Client: The target is small ribosomal subunit protein uS9, and the binder is an antibody Fv.

Target sequence: MAENQYYGTGRRKSSAARVFIKPGNGKIVINQRSLEQYFGRETARMVVRQPLELVDMVEKLDLYITVKGGGISGQAGAIRHGITRALMEYDESLRGELRKAGFVTRDARQVERKKVGLRKARRRPQFSKR

Starting Fv: VH: EVKLVESGGGLVKPGGSLKLSCAASGFSVSNYKMSWIRQTPEKRLEWVATISRWLGLTYYPDSVKGRFTISKDNARNTLYLQMSSLRSGDTALYYCTRSREGYNALDVWGQGTTVTVSS VL: DVLMTQTPLSLPVSLGDQASISCRSSQSSQNKNLNNFLEWYLQKPGQSPKLLIYKTSNRFSGVPDRFSGSGSGTDFTLKISRVEAEDLGVYYCFQSLRIPKTFGSGTKLEIK

In silico complex, binder last:
Amino acid sequence: MAENQYYGTGRRKSSAARVFIKPGNGKIVINQRSLEQYFGRETARMVVRQPLELVDMVEKLDLYITVKGGGISGQAGAIRHGITRALMEYDESLRGELRKAGFVTRDARQVERKKVGLRKARRRPQFSKR
Amino acid sequence: EVKLVESGGGLVKPGGSLKLSCAASGFSVSNYKMSWIRQTPEKRLEWVATISRWLGLTYYPDSVKGRFTISKDNARNTLYLQMSSLRSGDTALYYCTRSREGYNALDVWGQGTTVTVSS
Amino acid sequence: DVLMTQTPLSLPVSLGDQASISCRSSQSSQNKNLNNFLEWYLQKPGQSPKLLIYKTSNRFSGVPDRFSGSGSGTDFTLKISRVEAEDLGVYYCFQSLRIPKTFGSGTKLEIK
Repeated sequence: MAENQYYGTGRRKSSAARVFIKPGNGKIVINQRSLEQYFGRETARMVVRQPLELVDMVEKLDLYITVKGGGISGQAGAIRHGITRALMEYDESLRGELRKAGFVTRDARQVERKKVGLRKARRRPQFSKR
Repeated sequence: EVKLVESGGGLVKPGGSLKLSCAASGFSVSNYKMSWIRQTPEKRLEWVATISRWLGLTYYPDSVKGRFTISKDNARNTLYLQMSSLRSGDTALYYCTRSREGYNALDVWGQGTTVTVSS
Repeated sequence: DVLMTQTPLSLPVSLGDQASISCRSSQSSQNKNLNNFLEWYLQKPGQSPKLLIYKTSNRFSGVPDRFSGSGSGTDFTLKISRVEAEDLGVYYCFQSLRIPKTFGSGTKLEIK
């Protein structure tokens, strides 16, 4: 359990992020740089922190992130999306708060992953993980 | 010198409201996770509220959720606890606290302000 | 909720004795990072609580080396190697990993 990692991917515009989390002390590494080194813009750093602060996990996890494509705002959004998905893998009970805040995006195949209670309206749902 | 000074405590009837203040000096409240801790007459310590450093998000135990609101005023360097629908079980000495940067440990405590809820 | 159970509730000692205070958490499988968020506080008579130990075993600034913390999993211990008069008061353990954050019930250290 102590060495377990949890994984999530995220996308925003043309940006894609891969996020690994494990129990720790609040370390955030993006493309082998610290959060402050990677994003000079405060607003981008705050976007990255949003899901962690929402669920009070900023100082409780270490994050290792790779991100590619797009610009600063797209990359920060992709990272936030990936962090959100990794958090839900870490602790499913966090899903409700993360969803209420709008950090969970639709997967391209979300409806097809659930076979119970299908709704007719979706032939091609939008999903972010897979 | 890092210091926290609480005020605003007093006697209030059940169902009443009260707003506690905590003046900080020697540091900026905007840079730290801040919390309220209370101590009951039986000397038990209870966590009451936390406000996060970066986004100002708030957290409460179920026993006070919906009745208490933590907030801060960065310009006045002051932390607040707005309490409503007070009950006899809310009678306590209320402490303002600061979390150590990078940790949750409460490294600075005020002297507290007493709230008594009695009919 | 994570329940923190302290034993003993009262600990009478003579000056110079070793004292040992236990703190046990109620949820082991979900608390894998608890060591990093387990603290000890001392409240001396008439004073506010003060931080003694953080991260299970790290002494806070100004805390004498006769205080030591240890433990893992669900079981944590605070030891005082040679009790002095200034050590009297109530000791609380605290977990800040899980919401709601919870204190132990306290252990009163007093001279017999």

Where is the site?

Consultant: It spans a helix bearing Glu53, the following loop from Asp56 to Lys60, and nearby patches around Pro23 and Tyr90. All structures and outcomes here are model predictions, not experimental results. H: and L: mark the antibody's heavy and light chains, each numbered sequentially; unprefixed residues are the target's. Each trial is compared with the incumbent, the best design so far.

Client: Is the variant with H:p.Arg53Asn and L:p.Phe37Leu predicted to bind worse than the start?

Consultant: Yes, far worse. In the starting design, H:Arg53 in CDR-H2 grazes Glu53, while L:Phe37 in CDR-L1 rests against Glu59 and Lys60. The variant has no reliable pose. Losing either a positive charge near Glu53 or a broad aromatic face could be responsible.

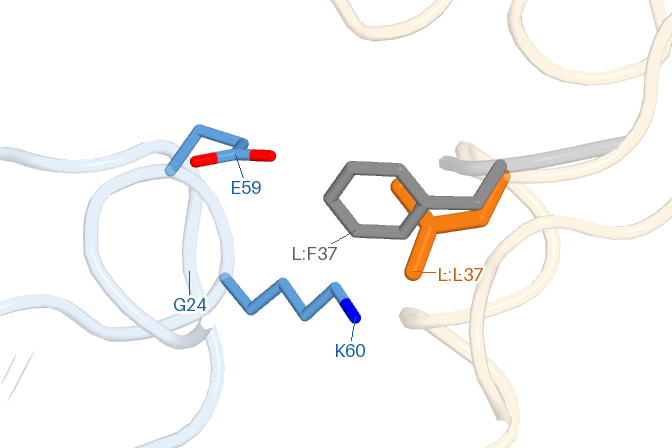
L:p.Phe37Leu near Glu59 and Lys60, overlaid on the earlier pose, with the old side chain gray, the new orange and target residues blue. Each close-up shows one of several predicted models, with close polar atoms joined by dashes; the text counts only contacts that most of the models share.

Client: Might H:p.Leu55Gly with L:p.Lys32Arg be expected to bind more poorly?

Consultant: Yes, much poorer binding is expected. H:Leu55 lies against Gln50 and Glu53, its backbone hydrogen-bonding to the latter, and L:Lys32 hydrogen-bonds to Tyr6. The variant cannot be placed confidently. Glycine removes the packing side chain and loosens CDR-H2, though the bulkier arginine may contribute.

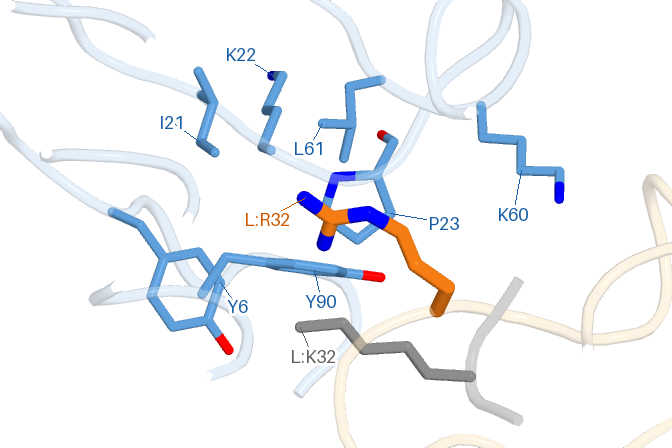
L:p.Lys32Arg near Tyr6, Pro23 and Tyr90, overlaid on the earlier pose.

Client: Does H:p.Ser52Arg with H:p.Trp54Phe raise, lower or preserve predicted binding?

Consultant: It lowers it sharply. H:Ser52 hydrogen-bonds to Glu53, and H:Trp54 covers Arg49 and Glu53. No dependable pose emerges afterwards. Arginine complements glutamate in charge but may not fit a serine's space, and phenylalanine offers less surface than tryptophan.

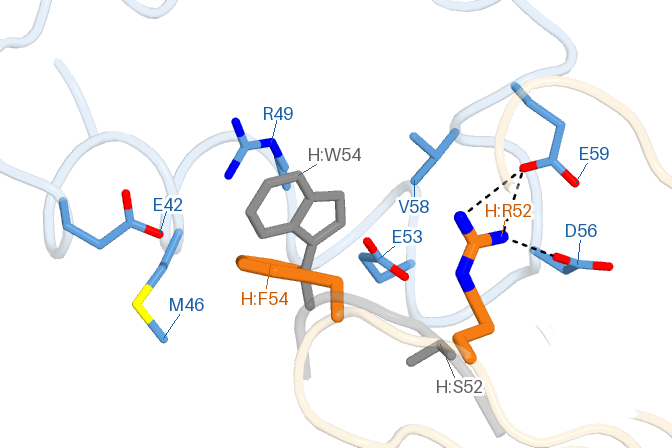
H:p.Ser52Arg and H:p.Trp54Phe near Arg49 and Glu53.

Client: Summarise the binding consequence of H:p.Asn104Asp with L:p.Asn31Leu.

Consultant: Greatly enhanced predicted binding, so this becomes the incumbent. In CDR-H3, H:Asn104 hydrogen-bonds to Glu59; aspartate instead forms a salt bridge with Lys60, despite the like charges of Asp56 and Glu59 nearby. Position L:31 makes no steady contact before or after. The pose shifts, and L:Lys32 gains a hydrogen bond to the Tyr90 backbone. The bridge may help, but neither mutation is isolated.

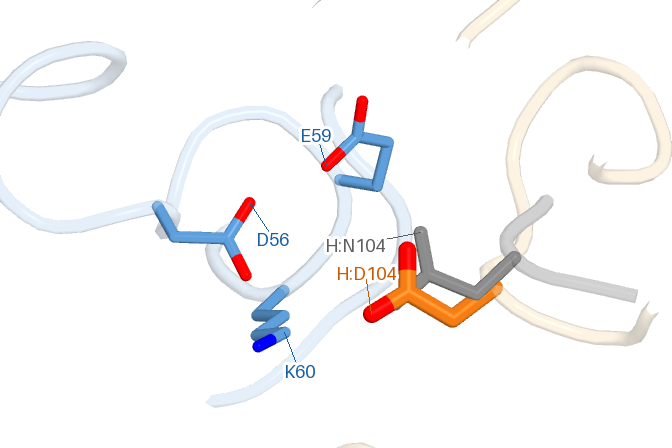
H:p.Asn104Asp among Asp56, Glu59 and Lys60.

Client: Would you expect H:p.Leu55Gly with H:p.Tyr103Trp to loosen the hold?

Consultant: Yes, the modelled hold loosens greatly. The incumbent's H:Leu55 contacts Met46, Gln50 and Glu53, whereas H:Tyr103 only brushes Asn25 and Glu59. The variant's placement is uncertain. Glycine at H:55 has now fared badly with different partners, suggesting that leucine's packing matters.

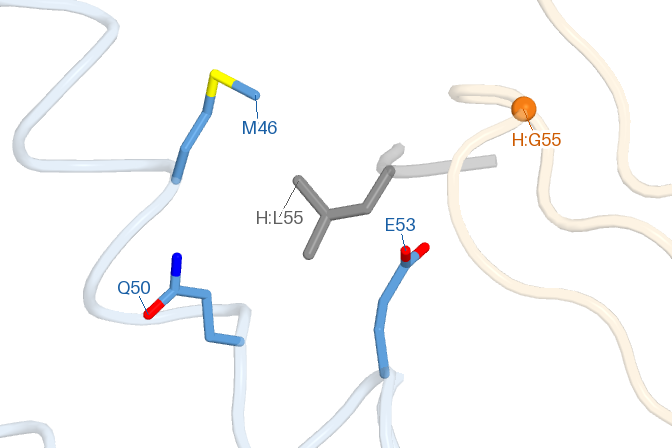
H:p.Leu55Gly near Met46, Gln50 and Glu53, overlaid on the earlier pose.

Client: True or false: H:p.Leu57Ile with L:p.Asn33Gly strengthens binding.

Consultant: True, predicted binding improves, and both mutations join the incumbent. Isoleucine keeps leucine's contact with Glu53 but loses Leu54. Glycine gives up asparagine's hydrogen bonds to the Gly24 and Lys60 backbones and only skims Pro23. H:Ser52 settles against Glu53, L:Lys32 loses its Tyr6 hydrogen bond, and L:Lys101 nears the like-charged Lys60. These mostly lost contacts do not explain the gain.

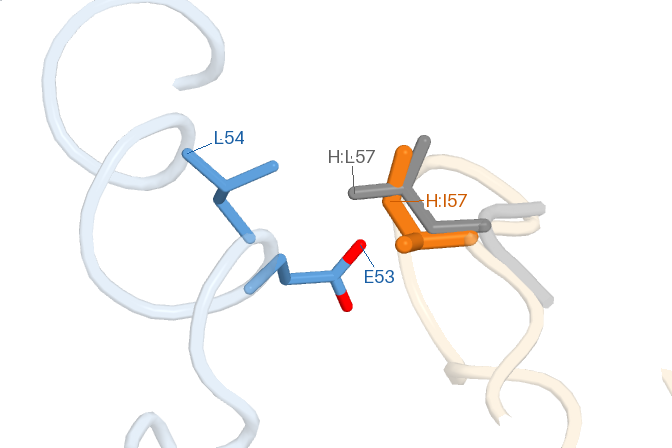
H:p.Leu57Ile beside Glu53 and Leu54.

Client: Is the variant with H:p.Glu101Pro and L:p.Phe37Tyr predicted to bind worse than the incumbent?

Consultant: Yes, far worse. The pose shifts, and tyrosine keeps phenylalanine's contact with Lys60 but not Glu59. Neither residue at H:101 touches the target steadily, yet proline restricts the backbone and could reshape CDR-H3.

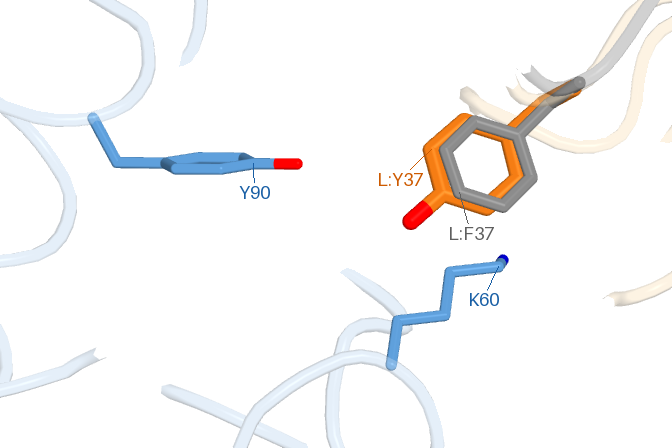
L:p.Phe37Tyr near Lys60 and Tyr90, with the old binder overlaid on the new pose.

Client: Might L:p.Leu34Gly with L:p.Phe37Tyr bind more poorly?

Consultant: No; predicted binding is similar, and the incumbent stays. Tyrosine again contacts Lys60 without Glu59, and glycine grazes Pro23 where leucine had no steady contact. L:Leu31 now meets Met57, Lys60 and Tyr90, perhaps offsetting the lost L:Ser96 hydrogen bond to Lys60 and L:Arg98 salt bridge to Asp91. Tyrosine can thus be tolerated, which casts suspicion on the previous trial's proline.

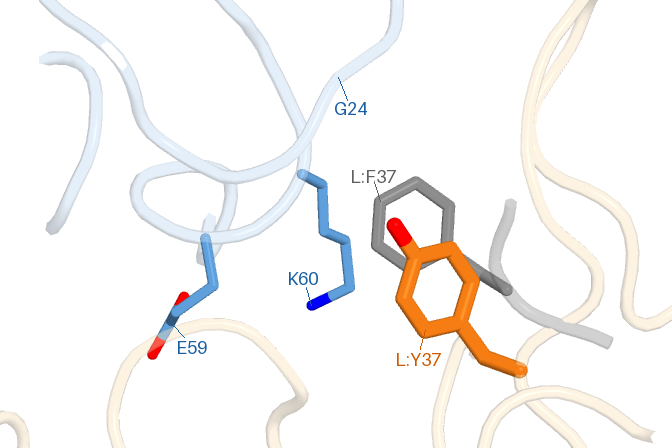
L:p.Phe37Tyr near Gly24, Glu59 and Lys60.

Client: Does H:p.Glu101Pro with L:p.Ser96Asn raise, lower or preserve predicted binding?

Consultant: It lowers it greatly. The backbone of L:Ser96 in CDR-L3 hydrogen-bonds to Lys60, while H:Glu101 has no steady partner. The variant yields no trustworthy pose. The recurring proline suggests a problem with loop shape, although asparagine is not cleared.

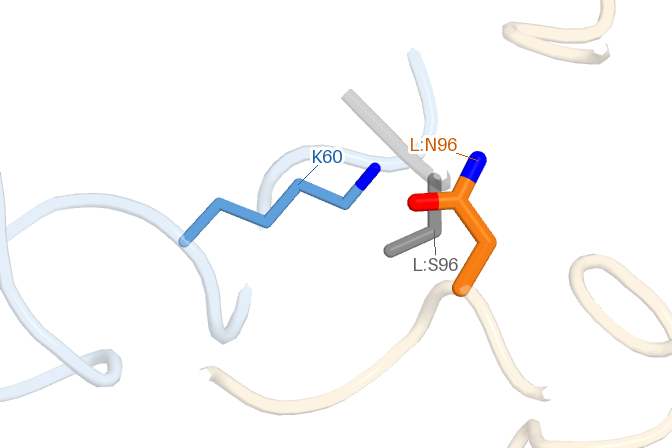
L:p.Ser96Asn beside Lys60.

Client: Summarise the consequence of L:p.Leu97Val with L:p.Ile99Val.

Consultant: Essentially unaltered predicted binding, so neither is kept. L:Leu97 lightly touches Met57, Lys60 and Tyr90, and valine reaches only Lys60. Shortening L:Ile99 removes a faint contact with Asp56, and L:Lys101 is no longer close to Lys60. These peripheral CDR-L3 side chains apparently contribute little.

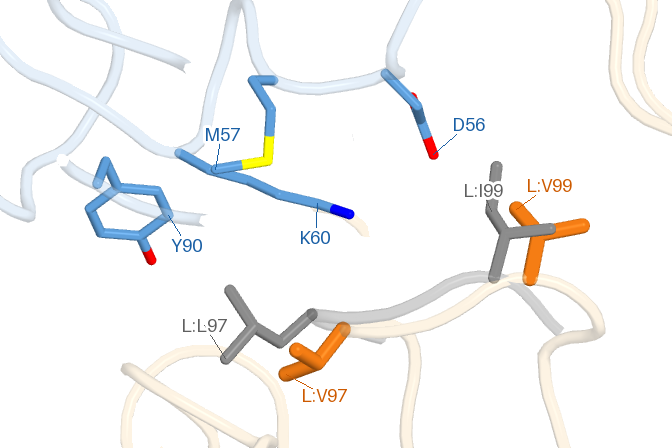
L:p.Leu97Val and L:p.Ile99Val near Asp56, Met57, Lys60 and Tyr90.

Client: Would you expect H:p.Gly102Asp with L:p.Lys101Leu to loosen the hold?

Consultant: Yes, it is predicted to loosen. L:Lys101 forms a salt bridge with Asp56, albeit near Lys60, and leucine makes no steady contact. Aspartate at H:102 brushes Asn25 and Glu59 as glycine does. Removing a positive charge and adding a negative one both plausibly suit this acidic stretch poorly.

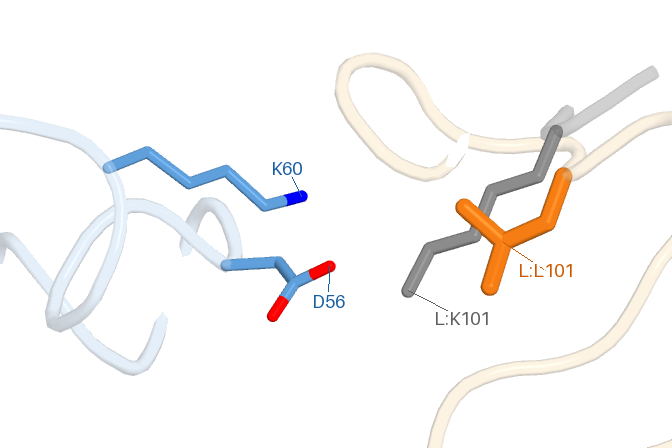
L:p.Lys101Leu near Asp56 and Lys60.

Client: True or false: H:p.Arg53His with L:p.Phe37Tyr strengthens binding.

Consultant: False; predicted binding gets far weaker. The incumbent's H:Arg53 hydrogen-bonds through its backbone to Glu53, which histidine scarcely reaches. Tyrosine retains the Lys60 contact and adds hydrogen bonds to the Gly24, Glu59 and Lys60 backbones. Since tyrosine is tolerated alongside L:p.Leu34Gly, losing arginine is the likelier cause.

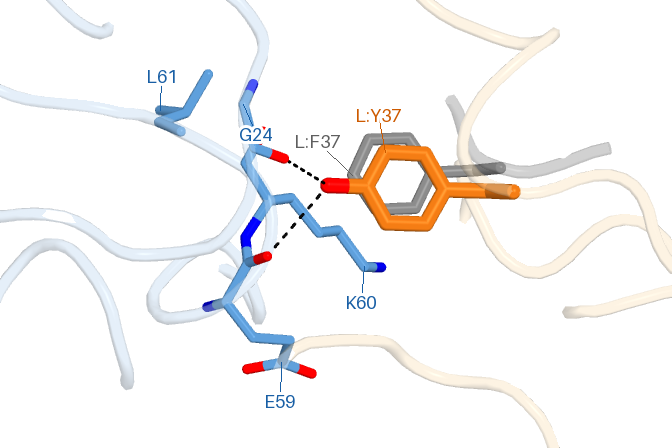
L:p.Phe37Tyr near Gly24, Glu59 and Lys60.

Client: Is the variant with H:p.Gly102Tyr and L:p.Arg98Gln predicted to bind worse?

Consultant: Yes, far worse. H:Gly102 sits lightly by Asn25 and Glu59, and L:Arg98 forms a salt bridge with Asp91. The variant has no credible pose. Tyrosine may crowd the loop, and neutral glutamine cannot supply that bridge.

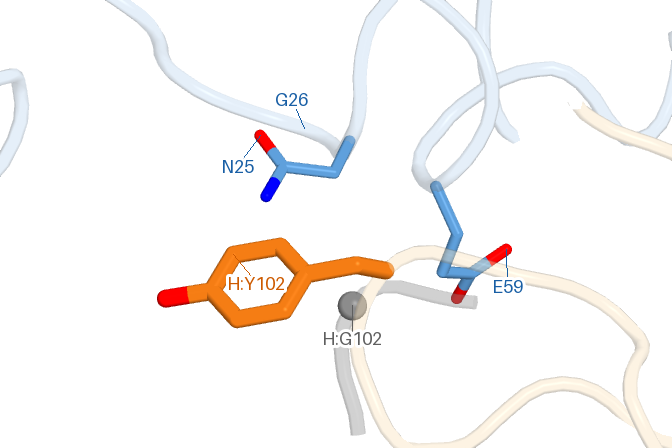
H:p.Gly102Tyr near Asn25 and Glu59, overlaid on the earlier pose.

Client: Might H:p.Asp104Ser with L:p.Ser96Gln bind more poorly?

Consultant: No; predicted binding is similar, and the incumbent stands. Serine trades the Lys60 salt bridge for a hydrogen bond and packing with Glu59, shedding the repulsive charge. Glutamine preserves the backbone hydrogen bond to Lys60, and L:Lys55 gains one to Asn25. The bridge therefore looks replaceable, and may not explain the earlier gain with aspartate.

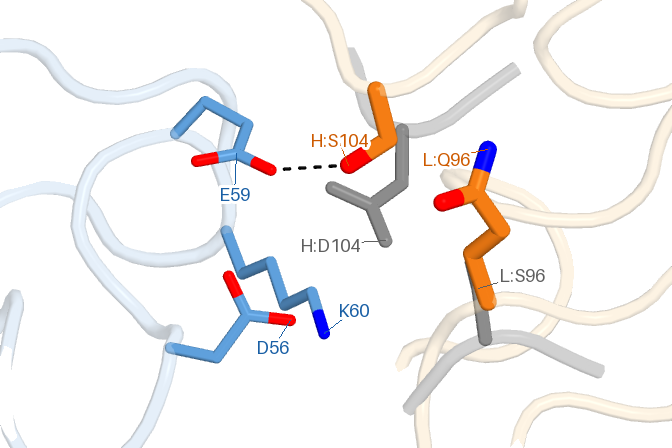
H:p.Asp104Ser and L:p.Ser96Gln near Asp56, Glu59 and Lys60.

Client: Does H:p.Leu55Glu with H:p.Gly56Pro raise, lower or preserve predicted binding?

Consultant: It lowers it substantially. Glutamate keeps only Met46 among leucine's partners, and proline loses glycine's slight touch on Glu53. H:Ser52 and H:Arg53 also lose their hydrogen bonds to Glu53, while H:Trp54 gains contact with Val58 and Glu59. Charge repulsion, a distorted turn or both could displace CDR-H2.

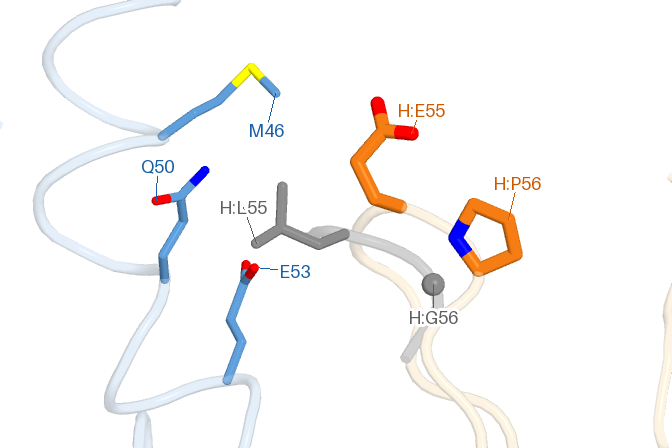
H:p.Leu55Glu and H:p.Gly56Pro near Met46, Gln50 and Glu53.

Client: Which design is best overall?

Consultant: The one carrying H:p.Leu57Ile, H:p.Asn104Asp, L:p.Asn31Leu and L:p.Asn33Gly. It is predicted to bind far better than the start, with moderate confidence in its interface.

Final Fv: VH: EVKLVESGGGLVKPGGSLKLSCAASGFSVSNYKMSWIRQTPEKRLEWVATISRWLGITYYPDSVKGRFTISKDNARNTLYLQMSSLRSGDTALYYCTRSREGYDALDVWGQGTTVTVSS VL: DVLMTQTPLSLPVSLGDQASISCRSSQSSQLKGLNNFLEWYLQKPGQSPKLLIYKTSNRFSGVPDRFSGSGSGTDFTLKISRVEAEDLGVYYCFQSLRIPKTFGSGTKLEIK

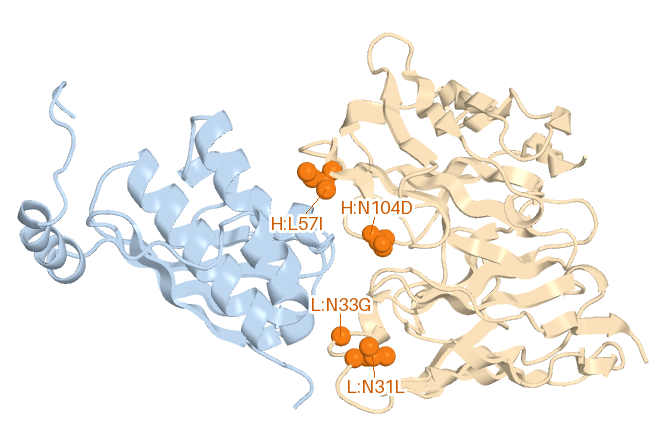
The final complex, with the target pale blue, the binder pale orange and side chains differing from the start as orange spheres.

Client: What does this target want from a binder?

Consultant: The predictions favor a CDR-H2 wrapped around Glu53: small, hydrogen-bonding H:Ser52, then H:Arg53, aromatic H:Trp54 and hydrophobic H:Leu55, supported by H:Ile57 and H:Tyr59. They favor positive side chains facing the acidic residues, with H:Lys33 at Asp56 and Glu59, L:Lys101 at Asp56 and L:Arg98 at Asp91. Lys60 suits an aromatic ring at L:37 and a backbone hydrogen bond from L:96. Aspartate or serine can serve at H:104, and L:97 and L:99 tolerate valine.

Because the mutations come in pairs, individual cautions are inferences. The predictions argue against proline at H:56 or H:101, glycine or glutamate at H:55, acidic or bulky replacements for H:Gly102, and removing the positive charges around the site.